Mutating a nanobody against a type II toxin-antitoxin system RelE/ParE family toxin

Target toxin: MWEVKVGKDVLKRAEKLPPANRKKLLEFIRGLYVTPFPQGFDVVPVKGKKAKKFGKRGVYRVRIGDYRLIYTVNWEDRIISLVELNPRGRAYK

Starting nanobody, numbered sequentially along the chain: QVQLQESGGGLVQAGGSLRLSCKASGISLSSSLTTWYRQAPGKERELVALIQPGGVTLTVDSVKGRFTISRDNVQNTVYLEMNNLKPEDTAVYYCNALSSSRGAEYWGQGTQVTVSS

Modelled complex:
């Protein structure tokens, strides 16, 4: 059982998502109350400079349709924080 | 036994207001993710608004500024205040709760909102 917090920027962007992406985001959020890694979602760790700004928390990224959600996991306090929701920035490599 | 009971729906003219209630028993909405959905005839059920245990809310763009979700922890009830109603708001409105204490999802039976032009 986890506490899930939604940052103000994520909240604003989530309100404007296309309906299918909102549904998928809601499914993911509901899953996070049970586990930091809900089944059926492609979660990957975030590393490097972006991860360092969150200290010792685990930093993860999940794809929600054409968007990426960045969230942090505080294992000690059992808190998950949704911190960024952005369009996928890179489709090349 | 867990139960969500919606109420407050009805027939209203465009521009009017309604306040929907979702009263819970068997779970605490103060520790749940509570969501209002609606389903218009021939359409998929869609999210309208949600409120987290900590009180943070999300409202979809189509109803922003017109609908407000809130919670009364003493009455164990979540509300949807609907103002400046439009015919496109006509739907069955459902309360959904994702209970952290139960690890389970619950649905109410729905309440009809009909907005005439």
């Amino acid at each position: 059982m986890w506490e899930v917090k939604v940052g103000k920027d994520v909240l604003k962007r989530a309100e404007k998502l296309p309906p299918a992406n909102r549904k998928k985001l809601l499914e993911f959020i509901r899953g996070l109350y049970v586990t930091p890694f809900p089944q059926g979602f492609d979660v990957v760790p975030v590393k490097g400079k972006k991860a360092k700004k969150f200290g010792k928390r685990g930093v993860y990224r999940v794809r929600i349709g054409d968007y990426r959600l960045i969230y942090t996991v505080n294992w000690e306090d059992r808190i998950i924080s949704l911190v960024e929701l952005n369009p996928r920035g890179r489709a090349y490599k | 036994q867990v139960q969500l009971q919606e109420s407050g729906g009805g027939l209203v003219q465009a521009g009017g207001s309604l306040r929907l209630s979702c009263k819970a028993s068997g779970i605490s909405l103060s520790s749940s993710l509570t969501t209002w959905y609606r389903q218009a005839p021939g359409k998929e059920r869609e999210l309208v608004a949600l409120i987290q245990p900590g009180g943070v809310t999300l409202t979809v763009d189509s109803v922003k500024g017109r609908f407000t979700i809130s919670r009364d922890n003493v009455q164990n009830t979540v509300y949807l205040e609907m103002n400046n109603l439009k015919p496109e708001d006509t739907a069955v409105y459902y309360c959904n709760a994702l209970s952290s204490s139960r690890g389970a999802e619950y649905w109410g039976q729905g309440t009809q909102v009909t907005v005439s032009s």

All structures and binding outcomes here are computer predictions, not measurements.

1. The starting nanobody, our first template, has no reliably modelled position on the toxin. What happens with Leu33Asn in CDR1 and Pro53Lys in CDR2? Predicted binding is weaker. Both mutations add polarity, but the candidate's placement is also uncertain, so contacts cannot explain the result.

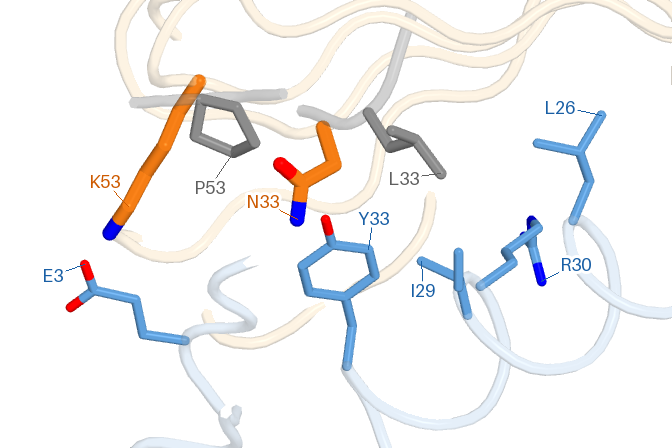
Leu33Asn and Pro53Lys, with old side chains gray, new ones orange, and target residues including Arg30 and Tyr33 blue. Each close-up shows one of several predicted models, with close polar atoms joined by dashes; the text goes by what most predictions agree on, which may be fewer bonds.

2. Nanobody Leu98, in CDR3, has no established partners either. How does Leu98Thr fare? It reduces predicted binding. Threonine is smaller and more polar, though without a dependable complex the cause stays open.

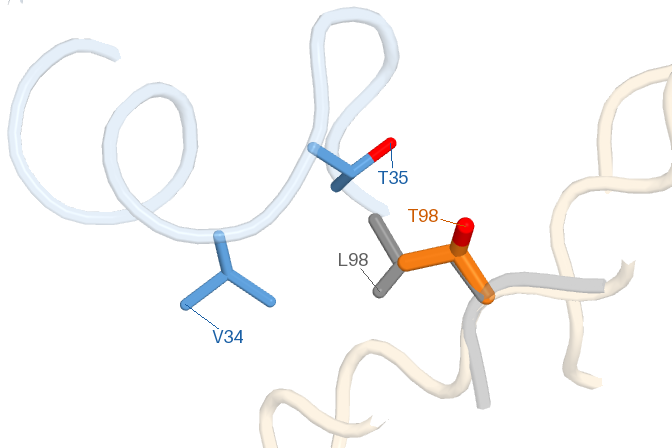
Leu98Thr with target Val34 and Thr35, the old binder overlaid on the new pose.

3. What does Leu58Ile do in CDR2, where the leucine's contacts are likewise unknown? The candidate is predicted to bind more weakly. The mutation only moves a side-chain branch toward the backbone, and the uncertain structures offer no explanation.

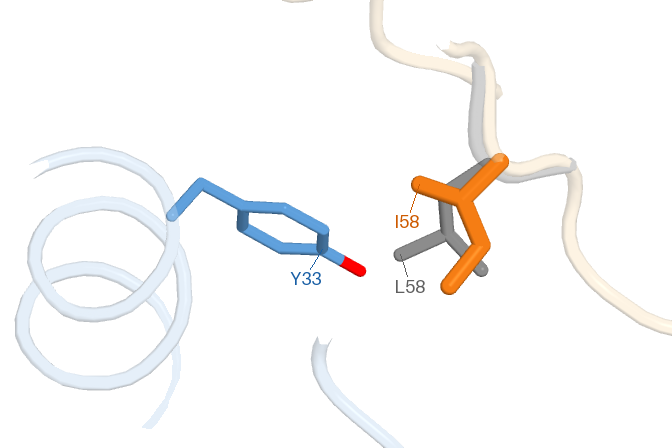
Leu58Ile with target Tyr33, the old binder overlaid on the new pose.

4. Asn96 in CDR3 also lacks a known partner. What follows from adding length and positive charge with Asn96Arg? Predicted binding is reduced. No trustworthy interface emerges to show why, and the starting sequence remains the template.

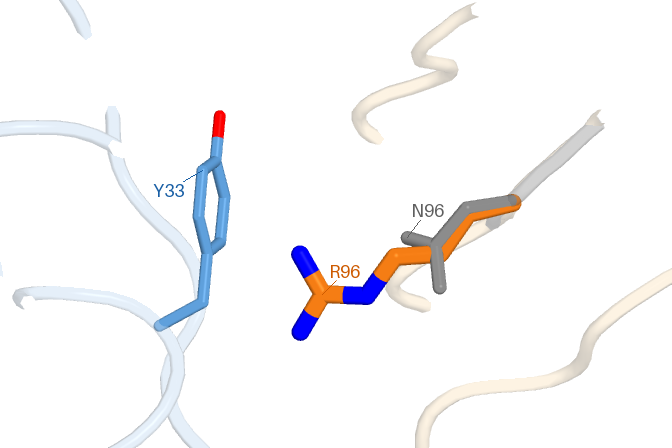
Asn96Arg with target Tyr33, the old binder overlaid on the new pose.

5. Ser100 and Gly103 are small CDR3 residues with no assignable contacts. What comes of Ser100Arg with Gly103Asn? Predicted binding is far stronger, and this candidate becomes the template. The nanobody now takes a definite position: its Arg100 lies against target Met1 and forms a salt bridge with target Glu3, while its Asn103 hydrogen-bonds to the Met1 backbone. The longer side chains probably anchor CDR3 at the toxin's N-terminus, though neither mutation can be credited alone.

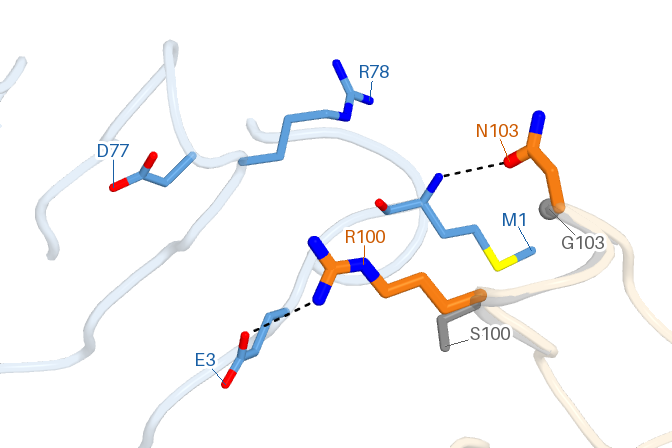
Ser100Arg and Gly103Asn with target Met1, Glu3, Asp77 and Arg78, the old binder overlaid on the new pose.

6. The template's Leu58 rests against target Leu11 and Leu26, and its Asn96 hydrogen-bonds to target Arg30. How does Leu58Ile with Asn96Glu compare? Predicted binding is weaker. Ile58 keeps the same partners and Glu96 makes a salt bridge with Arg30, while nanobody Tyr37 loses its packing against that arginine. Altered shape or the cost of stripping water from a carboxylate may outweigh the new ion pair.

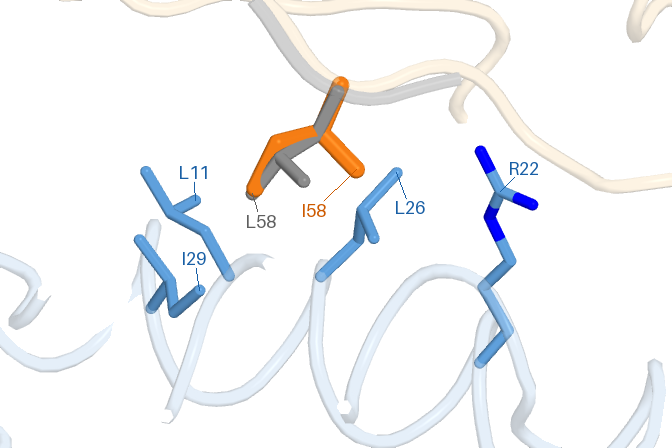
Leu58Ile with target Leu11, Arg22, Leu26 and Ile29.

7. Glu105 in CDR3 forms a salt bridge with target Arg30. What is the effect of Glu105Leu? Predicted binding is greatly reduced, and the nanobody can no longer be placed reliably. Leucine cannot pair with a charge, so this single mutation suggests that the bridge is an important anchor.

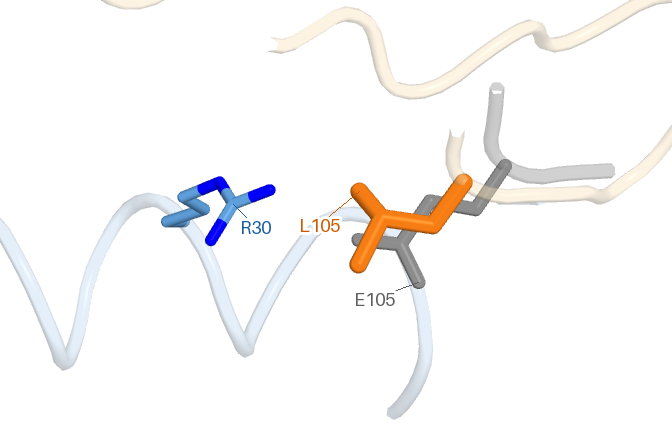
Glu105Leu with target Arg30.

8. What about Asn96Leu, which replaces the nanobody amide hydrogen-bonded to target Arg30 with a hydrocarbon of similar size? This candidate has far weaker predicted binding and no settled position. Leucine cannot accept a hydrogen bond, which implies that filling the space here is not enough.

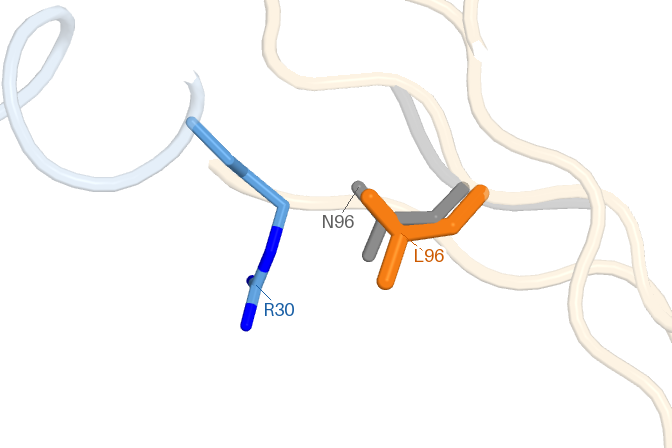
Asn96Leu with target Arg30.

9. Nanobody Leu33 contacts target Arg30 and Tyr33, and nanobody Leu98 contacts target Met1 and Arg30. How do Leu33Asn and Leu98Ile fare together? Predicted binding drops steeply, leaving the complex poorly defined. The leucines probably cover nonpolar parts of these target residues, a job that a polar amide or a differently branched isomer may do less well. The two effects cannot be separated.

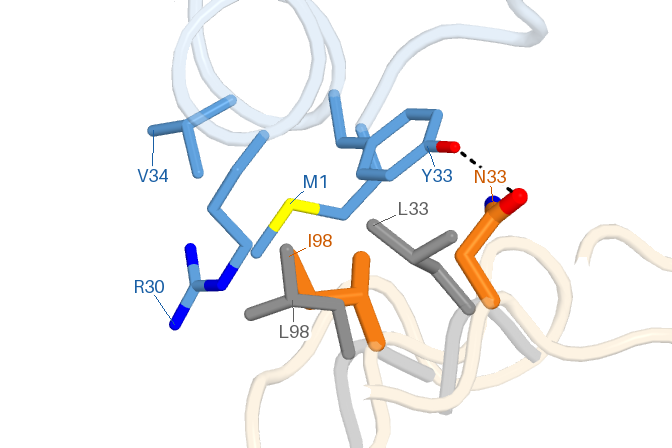
Leu98Ile and Leu33Asn with target Met1, Arg30, Tyr33 and Val34.

10. In CDR2, Gln52 hydrogen-bonds to target Tyr33 and the backbone of target Val4, while Val56 sits against target Leu11. What do Gln52Leu and Val56Ile bring? Predicted binding is improved, and both mutations enter the template. Leu52 gives up the hydrogen bonds and only brushes target Val4, Val6 and Tyr33, while Ile56 keeps the Leu11 contact. This largely hydrophobic patch may prefer nonpolar cover to hydrogen bonds that water could equally supply, although either mutation could account for the gain.

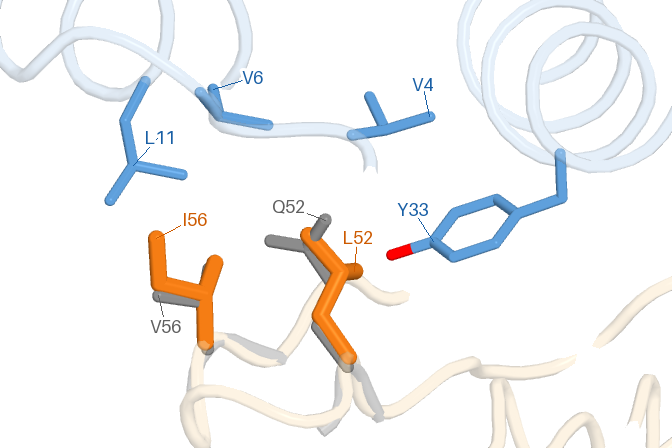
Gln52Leu and Val56Ile with target Val4, Val6, Leu11 and Tyr33.

11. Nanobody Leu52 now makes those light contacts, and its Leu98 still lies against target Met1 and Arg30. What results from Leu52Ser with Leu98Gly? Predicted binding is much weaker, with no dependable docking. Both mutations remove hydrophobic surface, and glycine may also loosen CDR3; either change could be responsible.

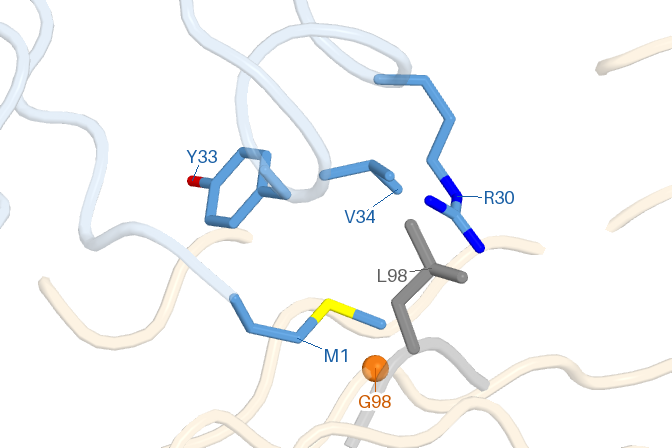
Leu98Gly with target Met1, Arg30, Tyr33 and Val34.

12. Thr35 in CDR1 grazes target Arg30, and Ala104 in CDR3 grazes target Met1. How does a candidate with Thr35Arg and Ala104Lys perform? Its predicted binding is sharply reduced and its placement uncertain. Long, positive side chains near a target arginine and the N-terminus could cause repulsion, crowding or both.

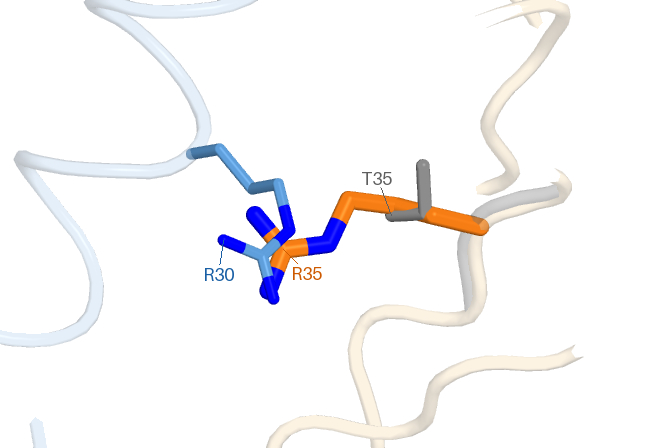
Thr35Arg with target Arg30, the candidate overlaid on the template's pose.

13. Nanobody Pro53 leans on target Tyr33, and nanobody Asn103 hydrogen-bonds to the backbone of target Met1. What changes with Pro53Ala and Asn103Asp? Predicted binding is essentially unchanged, and the template is kept. Asp103 preserves the hydrogen bond. Ala53 scarcely reaches Tyr33, but neighbouring Leu52 settles against that ring, perhaps compensating. A salt bridge from nanobody Glu46 to target Lys23 disappears without evident net cost.

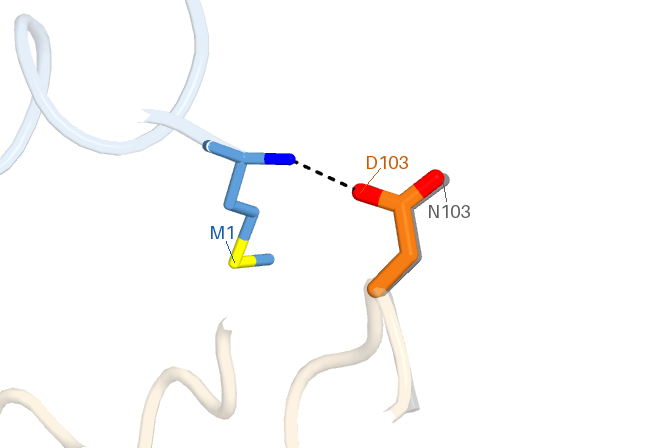
Asn103Asp with target Met1.

14. Between them, nanobody Leu33 and Leu98 cover target Met1, Arg30 and Tyr33. What happens with Leu33Asp and Leu98His? The pair makes predicted binding far weaker, and no clear binding mode remains. Although aspartate could in principle pair with Arg30, the result suggests that one or both positions need nonpolar packing.

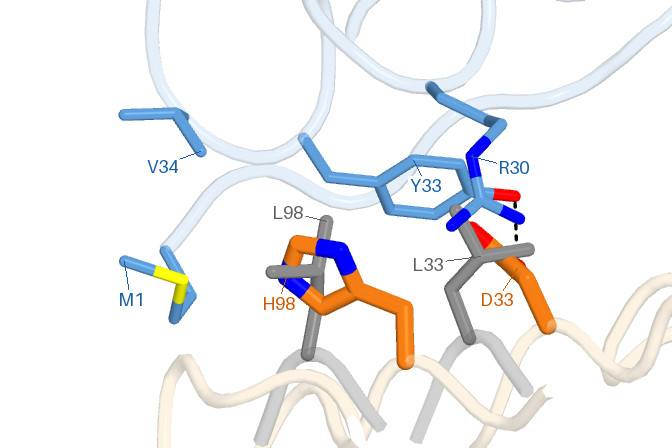
Leu98His and Leu33Asp with target Met1, Arg30, Tyr33 and Val34.

15. Nanobody Leu33 meets target Arg30 and Tyr33, while Leu50 in CDR2 meets target Leu26. What if Leu33Ala shrinks one and Leu50Tyr enlarges the other? Predicted binding is greatly reduced. Ala33 retains Tyr33 but loses Arg30. Tyr50 presses against target Leu26, Ile29 and Arg30 and hydrogen-bonds to the Leu26 backbone. Elsewhere, nanobody Leu47 and Leu58 lose their packing with target Leu26 and Leu11, respectively, and the salt bridge from nanobody Lys64 to target Glu15 breaks. The bulky ring may gain its contacts by displacing its neighbours.

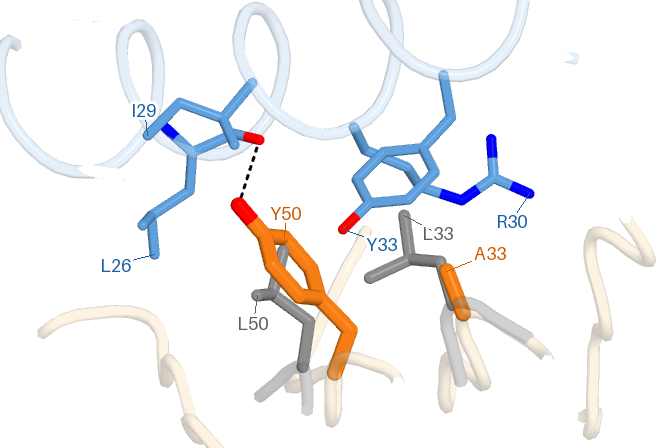
Leu50Tyr and Leu33Ala with target Leu26, Ile29, Arg30 and Tyr33.

16. The template's Leu58 spans target Leu11 and Leu26, and its Asn96 hydrogen-bonds to target Arg30. What do Leu58Val and Asn96Asp do? They leave predicted binding much weaker. Val58 keeps only Leu26, Asp96 forms a salt bridge with Arg30, and nanobody Lys64 loses its bridge to target Glu15. Valine seems too short to span the patch. As in candidate 6, an acid at 96 may also add little when nanobody Glu105 already pairs with Arg30.

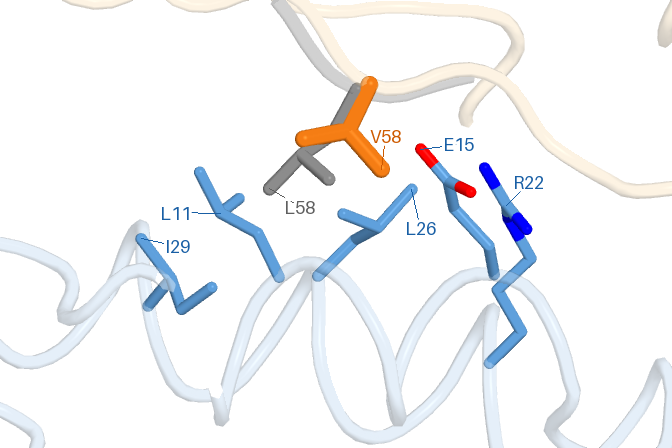
Leu58Val with target Leu11, Glu15, Arg22, Leu26 and Ile29.

17. Nanobody Leu50 touches target Leu26. Nanobody Arg100 lies along target Met1 and Glu3, pairs with the Glu3 charge and hydrogen-bonds to the backbone of target Asp77. How does Leu50Tyr with Arg100Ala compare? Predicted binding is far weaker. Ala100 keeps just a glancing contact with Met1, while Tyr50 stays against Leu26 and hydrogen-bonds to its backbone. The framework gains a salt bridge from Asp61 to target Arg22, but loses those from Glu46 and Lys64, along with Leu47's packing. Both the missing arginine anchor and crowding by tyrosine are plausible causes.

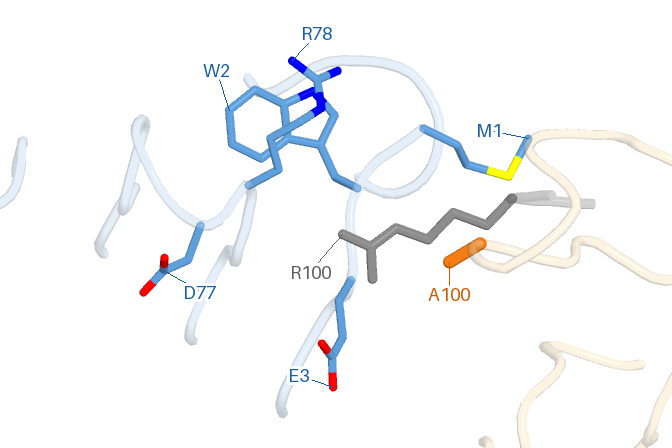
Arg100Ala with target Met1, Trp2, Glu3, Asp77 and Arg78.

18. Nanobody Thr35 only just reaches target Arg30. What is the effect of Thr35Leu? Predicted binding is stronger, and the candidate becomes the template. Leu35 nestles against Arg30, probably covering the arginine's hydrocarbon stem better than threonine did, without the like charge introduced in candidate 12. The gain comes even though nanobody Tyr37 loses its packing with Arg30 and nanobody Glu46 loses its bridge to target Lys23.

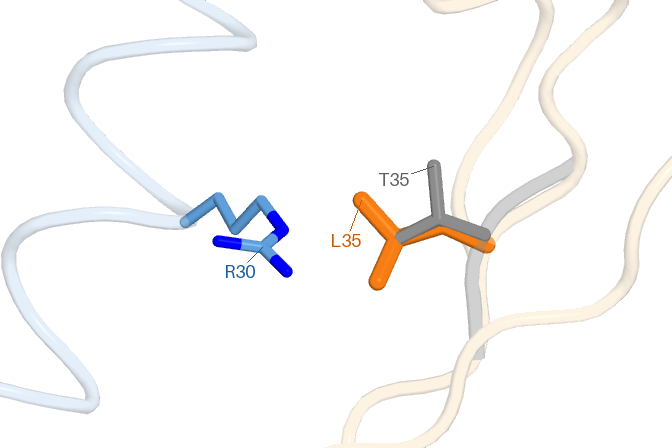
Thr35Leu with target Arg30.

The best design overall is candidate 18, carrying Thr35Leu, Gln52Leu, Val56Ile, Ser100Arg and Gly103Asn. Its interface is confidently modelled, and its predicted binding is far stronger than that of the starting nanobody.

Final sequence: QVQLQESGGGLVQAGGSLRLSCKASGISLSSSLTLWYRQAPGKERELVALILPGGITLTVDSVKGRFTISRDNVQNTVYLEMNNLKPEDTAVYYCNALSRSRNAEYWGQGTQVTVSS

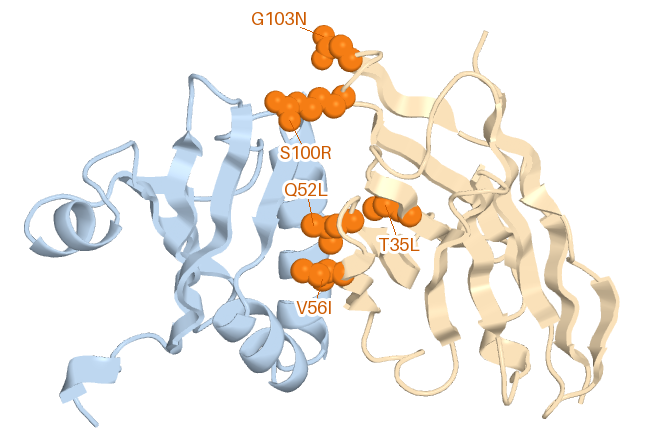
The final complex, with the target pale blue, the nanobody pale orange and side chains that differ from the start as orange spheres.

Against this toxin, the predictions favor surrounding target Arg30 with both nonpolar and polar partners. Nanobody leucines at 33, 35 and 98 supply the packing, Glu105 supplies the opposite charge, and Asn96 and Tyr37 supply neutral hydrogen bonds. At the target's N-terminus, they favor a long, positive side chain at nanobody position 100 to reach Glu3, together with Asn or Asp at 103 to bond to the Met1 backbone. Medium-sized aliphatic residues at nanobody positions 47, 50, 56 and 58 suit target Leu11 and Leu26, with nanobody Leu52 and Pro53 near target Tyr33 and nanobody Lys64 pairing with target Glu15.

The predictions most directly disfavor replacing nanobody Asn96 or Glu105 with leucine. On the less certain evidence of paired mutations, they also argue against small or polar residues at 33 and 98, branching near the backbone at 58 and 98, positive charges at 35 and 104, an acid at 96, tyrosine at 50 and alanine at 100. An added salt bridge or hydrogen bond is no guarantee of stronger predicted binding, so each should be weighed against what the rest of the interface gives up.